The target is a bacterial TerB family tellurite resistance protein.

Target sequence: MDKFQAIFEILYFMAAVDGDVDPREIDVINTFLDANYGNVNFDAREVAASLMTLTADGMVEELTRAAIAFKNSSTAKDRTTVLDFALQLIAADGRITESERKLFLILGSLWNIDMPSYLASKGL

Starting minibinder: SELEKILAKLLKELAKLITYRRLIVPLYIKMIEKAEEEGDEEKAEEYLEEMKEKYEEYSEEIEEKVEEVEEVVEELLQ

Predicted starting complex, target first:
């Protein structure tokens, strides 16, 4: 899986865990990718459409594949950059849901990050 | 109450709109600076105009949502 598609999928799943993704969230995610990485070589609309067809088990499997692919193609700073942005995007009201917290914990486990400490440092 | 549930939903949506507006500015500034460093002034101007357009769109949506919040608050205070 391409590094930039992996970032998009991770952010998409974080945004989608509690319901449908707002098209404005997709636009903000794409702007993040353009600003930090430029020249992304995947069709974000096509990827989002494909992800929408997944079952709950399929989404967990795809998130895991994306998280591992990104771990294998990124630095710790890259992963922190993505985490910081994900948190800003989904914790707009200063809160995260239990489902969103679980997704962060999964990422922490896969990326060897003390996620409870990271979230606590953000007031969560 | 039903009005309190509606208000909570509106405030959550308002917070999201404010956040989207806040997040896009530094991202566009980064893209503008990169285009300027590459000597591509036309691309930098395109990014600046896109940023202004999105900022204005979010600002309009924020104003509309604030009006909706105010209407619900007025009903709660009756």
């Amino acid at each position: 899986m391409d590094k930039f598609q992996a970032i998009f999928e991770i952010l998409y799943f974080m945004a989608a865990v509690d319901g449908d993704v707002d098209p404005r969230e997709i636009d903000v995610i794409n702007t993040f990718l353009d600003a930090n990485y430029g020249n992304v070589n995947f069709d974000a609309r096509e990827v989002a459409a494909s992800l929408m067809t997944l079952t709950a088990d399929g989404m967990v499997e795809e998130l895991t594949r994306a998280a591992i692919a990104f771990k294998n193609s990124s630095t710790a700073k890259d992963r922190t950059t993505v985490l910081d942005f994900a948190l800003q995007l989904i914790a707009a009201d200063g809160r995260i849901t239990e489902s969103e917290r679980k997704l962060f914990l999964i990422l922490g486990s896969l990326w060897n990050i003390d996620m409870p400490s990271y979230l606590a440092s953000k007031g969560l | 109450s039903e009005l309190e549930k509606i208000l909570a939903k509106l405030l959550k949506e308002l917070a999201k709109l404010i956040t989207y507006r806040r997040l896009i500015v530094p991202l566009y500034i980064k893209m503008i600076e990169k285009a300027e460093e590459e000597g591509d002034e036309e691309k930098a101007e395109e990014y600046l105009e896109e940023m202004k357009e999105k900022y204005e769109e979010y600002s309009e949506e924020i104003e509309e949502k604030v009006e909706e919040v105010e209407e619900v608050v007025e009903e709660l205070l009756q």

Nothing here is measured: all structures and all effects on binding are a model's predictions.

The first design, p.Glu13Arg/p.Leu17His/p.Leu23Ala/p.Lys30Val, scores below the starting binder, which remains the template (the best design so far, on which the next is built). Binder Leu23 rests against target Val28 and Gln88, which alanine hardly reaches, and Val30 cannot make lysine's hydrogen bond to target Asn36. These losses may outweigh new contacts, including a hydrogen bond from binder His17 to target Asp22.

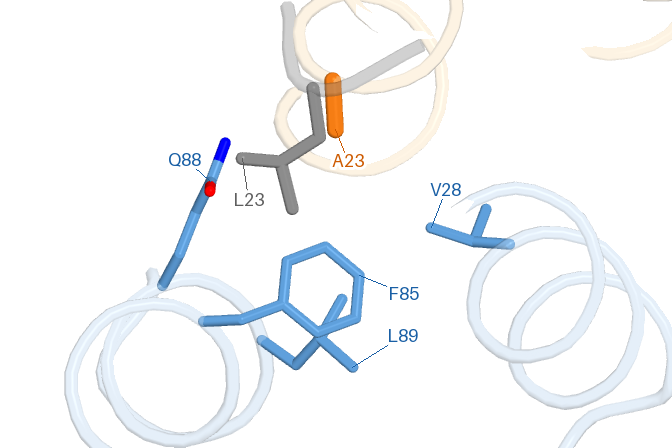
p.Leu23Ala beside target Val28, Phe85, Gln88 and Leu89, with the old side chain gray, the new one orange and target residues blue. Each close-up shows one of several predicted models, with close polar atoms joined by dashes; some don't hold up in repeat predictions, and the text doesn't count them.

With p.Lys12Trp/p.Thr19Leu, the predicted loss is large. In the template, Lys12 grazes target Asp93 and Thr19 lies against target Ala92. Both replacements add bulk, but the variant cannot be placed reliably on the target, so crowding is only a guess.

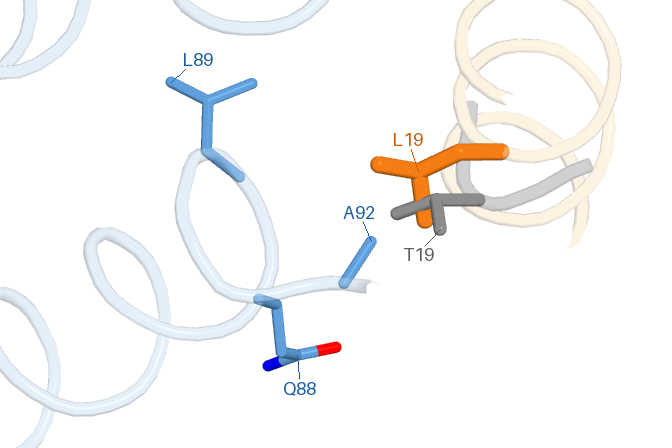
p.Thr19Leu near target Gln88, Leu89 and Ala92.

Next, p.Ala15Phe/p.Leu23Glu/p.Leu27Ile/p.Glu61Asp scores far below the template. All four positions originally touch the target, and the variant's binding geometry is uncertain. Plausible costs include a charge beside the target's nonpolar Val28 and a large ring where alanine meets target Ala92 and Asp93.

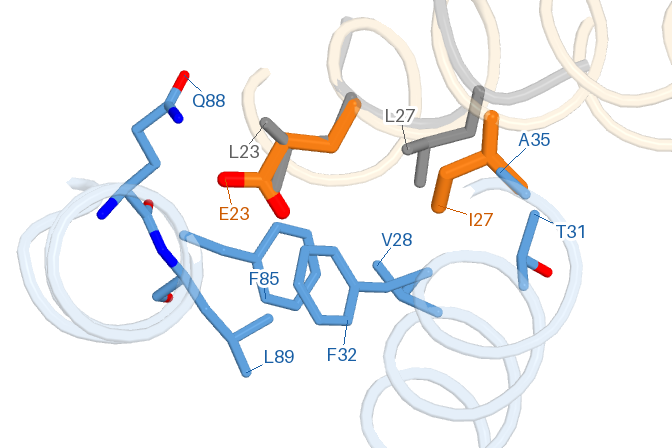
p.Leu27Ile/p.Leu23Glu laid onto the template's pose, near target Val28, Thr31, Phe32 and Gln88.

The pair p.Tyr20Trp/p.Lys30Met brings a predicted gain and is carried forward. On the binder's first helix, Trp20 gives up tyrosine's hydrogen bond to target Glu25 and its contact with target Leu89, but covers target Asp22 as well as Arg24, Glu25 and Val28. Binder Met30 stays against target Ala35 without the bond to Asn36, while binder Leu23 now reaches target Phe85. Better packing may repay the lost hydrogen bonds, though neither substitution can be credited alone.

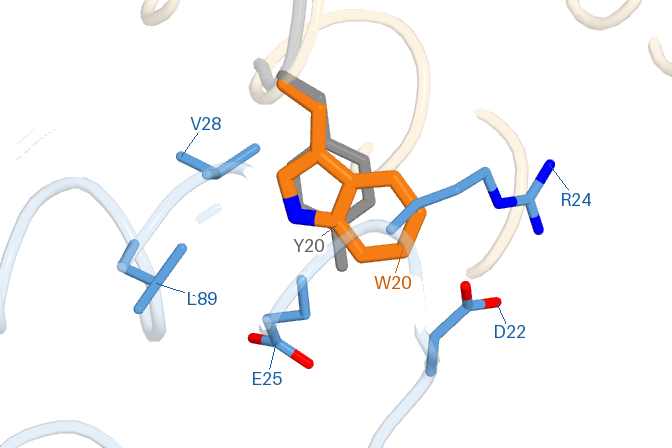
p.Tyr20Trp among target Asp22, Arg24, Glu25, Val28 and Leu89.

On this template, p.Thr19Val/p.Glu61Leu gives a predicted loss. Binder Val19 touches target Ala92 as threonine does, but lacks its hydroxyl. On the binder's second helix, Leu61 still meets target Arg24 but cannot form glutamate's salt bridge. Either missing polar group could matter in this setting.

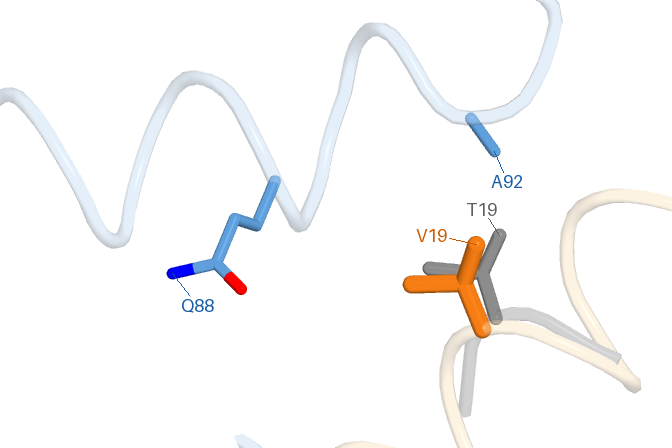
p.Thr19Val beside target Gln88 and Ala92.

The design p.Leu11Arg/p.Ile24Gln/p.Leu27Ser/p.Glu61Leu scores above the template and replaces it. Where binder Ile24 only brushes target Val28, Gln24 packs against target Val28 and Thr31 and hydrogen-bonds to Asp27 and Thr31. Its amide can both donate and accept hydrogen bonds, which suits these polar neighbours. Binder Arg22 also gains a bond to target Gln88. Together these seem to offset the lost salt bridge at position 61 and the shorter reach of Ser27, which keeps target Thr31 but leaves Phe32, Ala35 and Phe85. Binder Arg11 makes no lasting contact. Notice that p.Glu61Leu has now accompanied both a loss and a gain: a retained substitution need not be helpful itself.

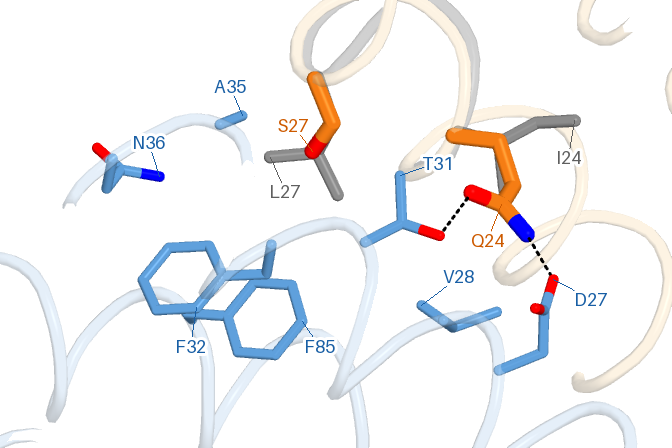
p.Leu27Ser/p.Ile24Gln with target Asp27, Val28, Thr31, Phe32, Ala35 and Phe85.

For p.Leu23Ile/p.Tyr28Arg, the result is a large predicted loss. Binder Leu23 spans two target helices, touching Val28 on one and Phe85, Gln88 and Leu89 on the other. Isoleucine, which branches nearer the backbone, keeps only Val28 and Phe85, so shape may matter as much as hydrophobicity. Binder Arg28 also loses most of tyrosine's contact with target Thr31, and binder Arg22 loses its hydrogen bond.

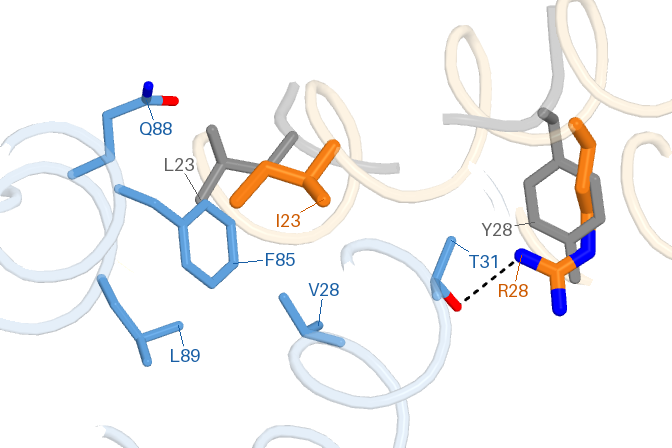
p.Leu23Ile/p.Tyr28Arg near target Val28, Thr31, Phe85, Gln88 and Leu89.

Combining p.Arg22Ala/p.Gln24Leu yields a design that scores below the template. Binder Leu24 still lies against target Val28 and Thr31, but the hydrogen bonds from these two positions to target Asp27, Thr31 and Gln88 disappear. Packing alone apparently does not replace them.

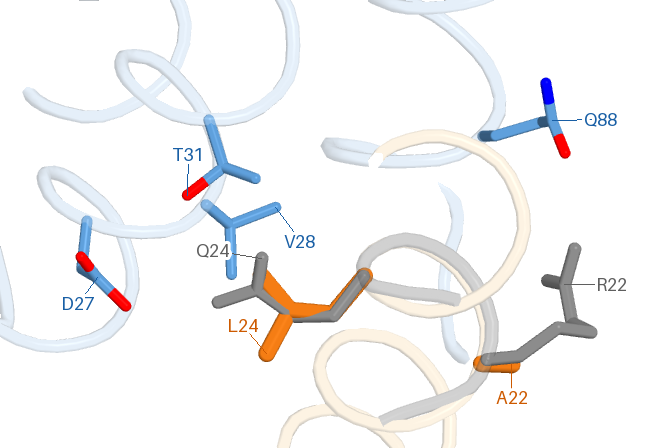
p.Gln24Leu/p.Arg22Ala with target Asp27, Val28, Thr31 and Gln88.

The substitutions p.Trp20Tyr/p.Gln24Met produce a large predicted loss. Binder Tyr20 recovers its hydrogen bond to target Glu25 but leaves Asp22, while binder Met24 holds none of glutamine's contacts. The restored bond seems too little compensation for removing both the broad ring and the amide.

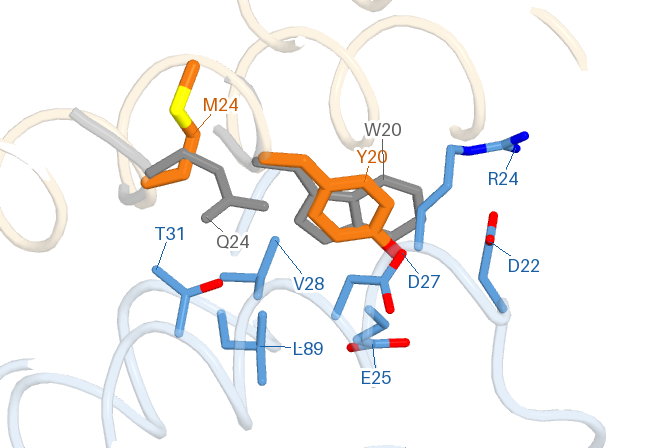
p.Trp20Tyr/p.Gln24Met near target Asp22, Glu25, Asp27, Val28 and Thr31.

With p.Lys12Asn/p.Thr19Leu, the binder scores below the template. Its Leu19 reaches target Leu89 as well as Ala92, but its Ala15 separates from target Asp93, its Arg22 no longer bonds to target Gln88, and its Asn12 finds no stable partner. A larger side chain may gain contact locally while unsettling its neighbours.

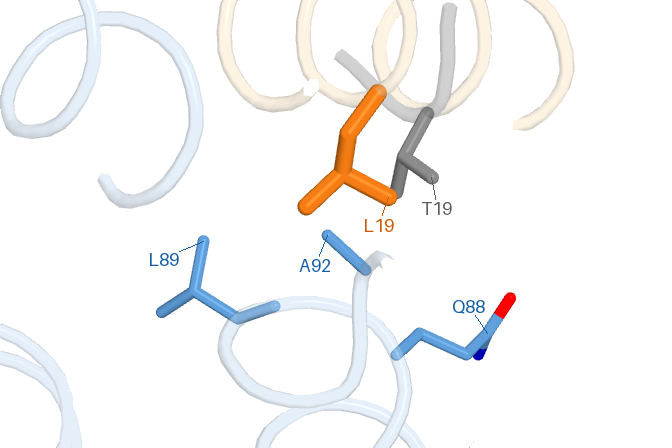
p.Thr19Leu beside target Gln88, Leu89 and Ala92.

Then p.Lys12Arg/p.Arg22Ala/p.Ser27Pro/p.Leu61Tyr returns a predicted loss. New contacts do form: binder Arg12 settles on target Asp93, binder Pro27 reaches target Phe32, and binder Tyr58 hydrogen-bonds to target Asp27 and the backbone of Arg24. However, Ala22 cannot bond to target Gln88, and binder Leu23 leaves target Phe85. Proline, lacking a backbone amide hydrogen, may also strain the helix.

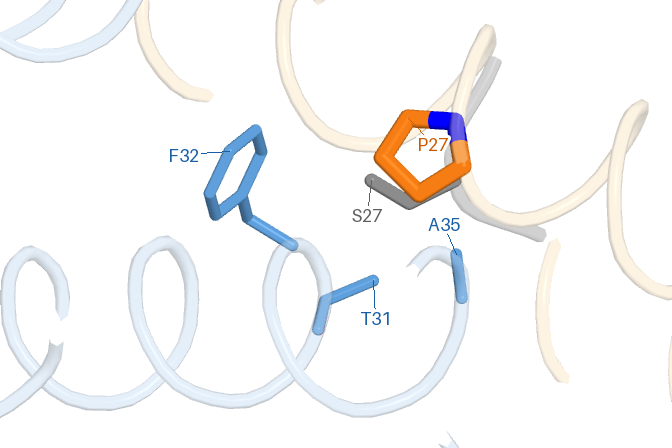
p.Ser27Pro near target Thr31, Phe32 and Ala35.

The design p.Pro26Lys/p.Ser59Thr scores above the template, and both substitutions are kept. Neither original residue has a steady target partner. Binder Lys26 now just grazes target Gln88, binder Thr59 remains without a partner, and binder Lys12 closes onto target Asp93. These contacts explain little. Removing a proline may steady the first helix, but that substitution is not tested alone.

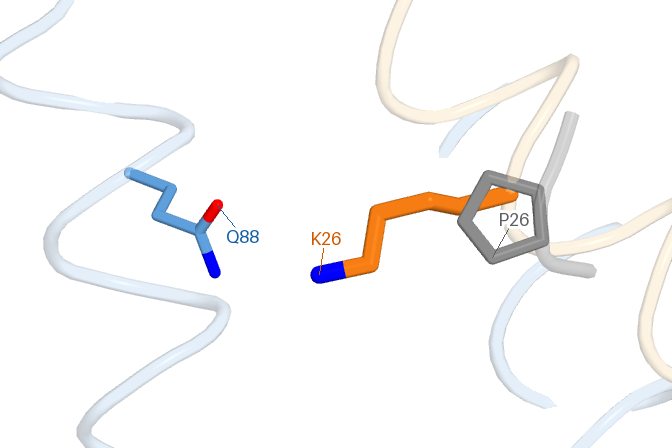
p.Pro26Lys beside target Gln88.

Introducing p.Thr19Ile/p.Arg22Glu/p.Gln24Trp/p.Met30Arg causes a large predicted loss. Binder Trp24 covers target Asp27, Val28 and Thr31 without glutamine's hydrogen bonds, and binder Glu22 scarcely reaches target Gln88. The binder's Leu23, Tyr28 and Met31 also lose target Val28, Thr31 and Asp34, respectively, suggesting that added bulk disturbs the fit along the helix.

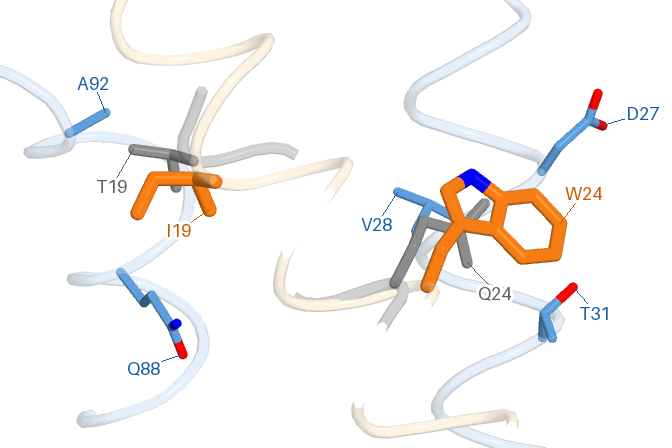
p.Gln24Trp/p.Thr19Ile with target Asp27, Val28, Thr31, Gln88 and Ala92.

The combination p.Leu23Phe/p.Gln24Met/p.Ser27Ala/p.Tyr28Phe scores far below the template. It strips the amide and hydroxyl groups from the binder residues around target Thr31 and enlarges the side chain facing target Val28 and Phe85. Either could hurt, but no dependable binding arrangement emerges to show how.

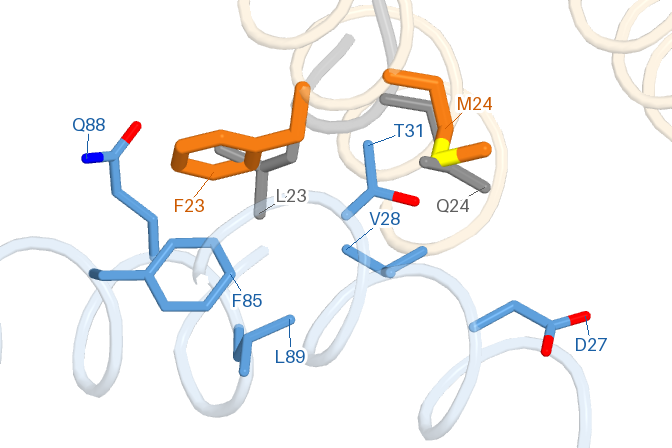
p.Leu23Phe/p.Gln24Met near target Asp27, Val28, Thr31 and Phe85.

For p.Arg22Leu/p.Leu23Met, the predicted loss is again large. Binder Met23 touches the same target residues as leucine, and binder Trp20 gains a hydrogen bond to the backbone of target Leu89, but Leu22 loses the bond to target Gln88. That loss and the cost of ordering a flexible methionine may contribute, although the contacts do not explain so steep a drop.

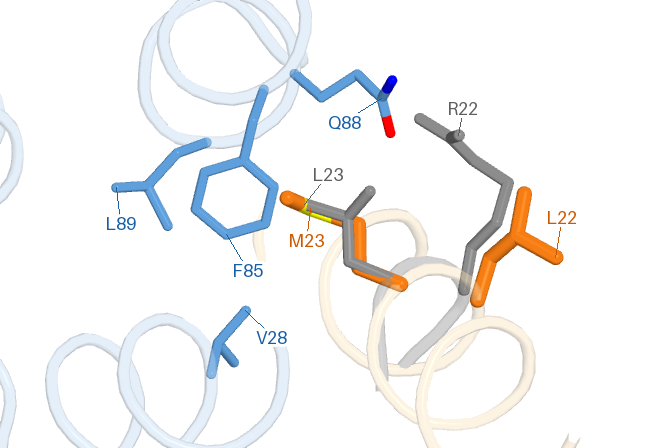
p.Leu23Met/p.Arg22Leu among target Val28, Phe85, Gln88 and Leu89.

Next, p.Leu17Gly/p.Leu23Ile scores far below the template. Binder Ile23 again misses target Gln88 and Leu89. Binder Thr19 leaves target Ala92 and binder Gln24 loses its bond to target Asp27, though binder Lys12 gains a salt bridge to target Asp93. Position 17 has no stable target contact before or after, but glycine could loosen the helix.

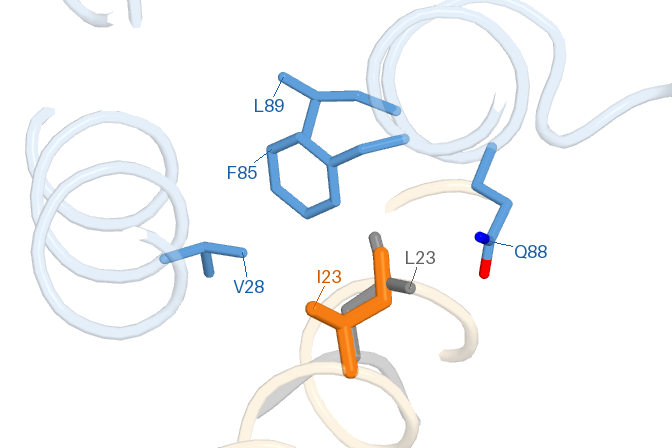
p.Leu23Ile beside target Val28, Phe85, Gln88 and Leu89.

The pair p.Lys12Tyr/p.Met31Gln leads to a predicted loss. Binder Tyr12 still meets target Asp93, and binder Gln31 still meets target Asp34 and Ala35, so the contacts offer no clear cause. Removing a positive charge near Asp93, or placing a polar group against Ala35, might be responsible.

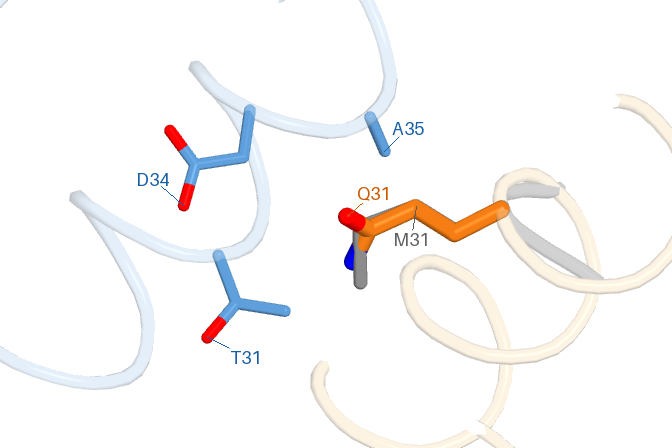
p.Met31Gln near target Thr31, Asp34 and Ala35.

The best design overall carries p.Leu11Arg/p.Tyr20Trp/p.Ile24Gln/p.Pro26Lys/p.Leu27Ser/p.Lys30Met/p.Ser59Thr/p.Glu61Leu. It scores far above the starting binder, and its interface is predicted with confidence.

Final sequence: SELEKILAKLRKELAKLITWRRLQVKSYIMMIEKAEEEGDEEKAEEYLEEMKEKYEEYTELIEEKVEEVEEVVEELLQ

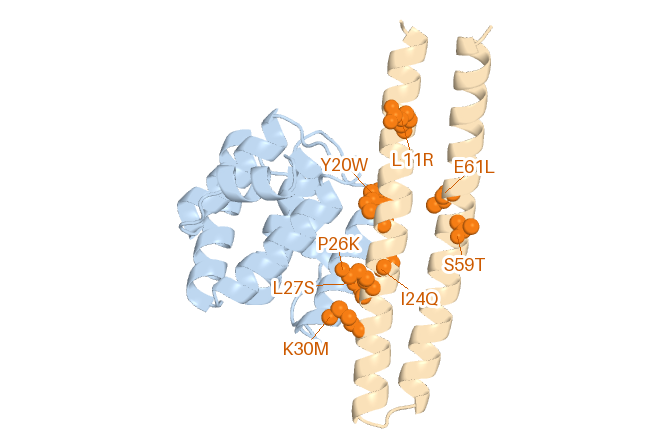
The final complex, with the target pale blue, the binder pale orange and side chains that differ from the start as orange spheres.

Against this target, the predictions favor a binder whose first helix carries most of the interface. Because substitutions always come in groups, each preference is an inference. At the centre, binder position 20 suits a broad tryptophan ring over target Asp22, Arg24, Glu25 and Val28, and position 23 suits leucine between target Val28, Phe85, Gln88 and Leu89. Polar side chains flank them: binder Gln24 bonds to target Asp27 and Thr31, and binder Arg22 to target Gln88.

At one end, the favored binder keeps Lys12 and the small Ala15 by target Asp93, with Thr19 by target Ala92. Toward the other, its Ser27 and Tyr28 meet target Thr31, and its Met30 and Met31 cover target Asp34 through Asn36. Its second helix lays Tyr58 and Leu61 against target Arg24 and pairs Lys54 with target Asp27 in a salt bridge.

The predictions argue against replacing binder Leu23, even with a similar hydrophobic residue, against removing the hydrogen bonds at positions 22 and 24, and against hydrophobic replacements for Thr19. More tentatively, they favor keeping glycine and proline out of the binding helix.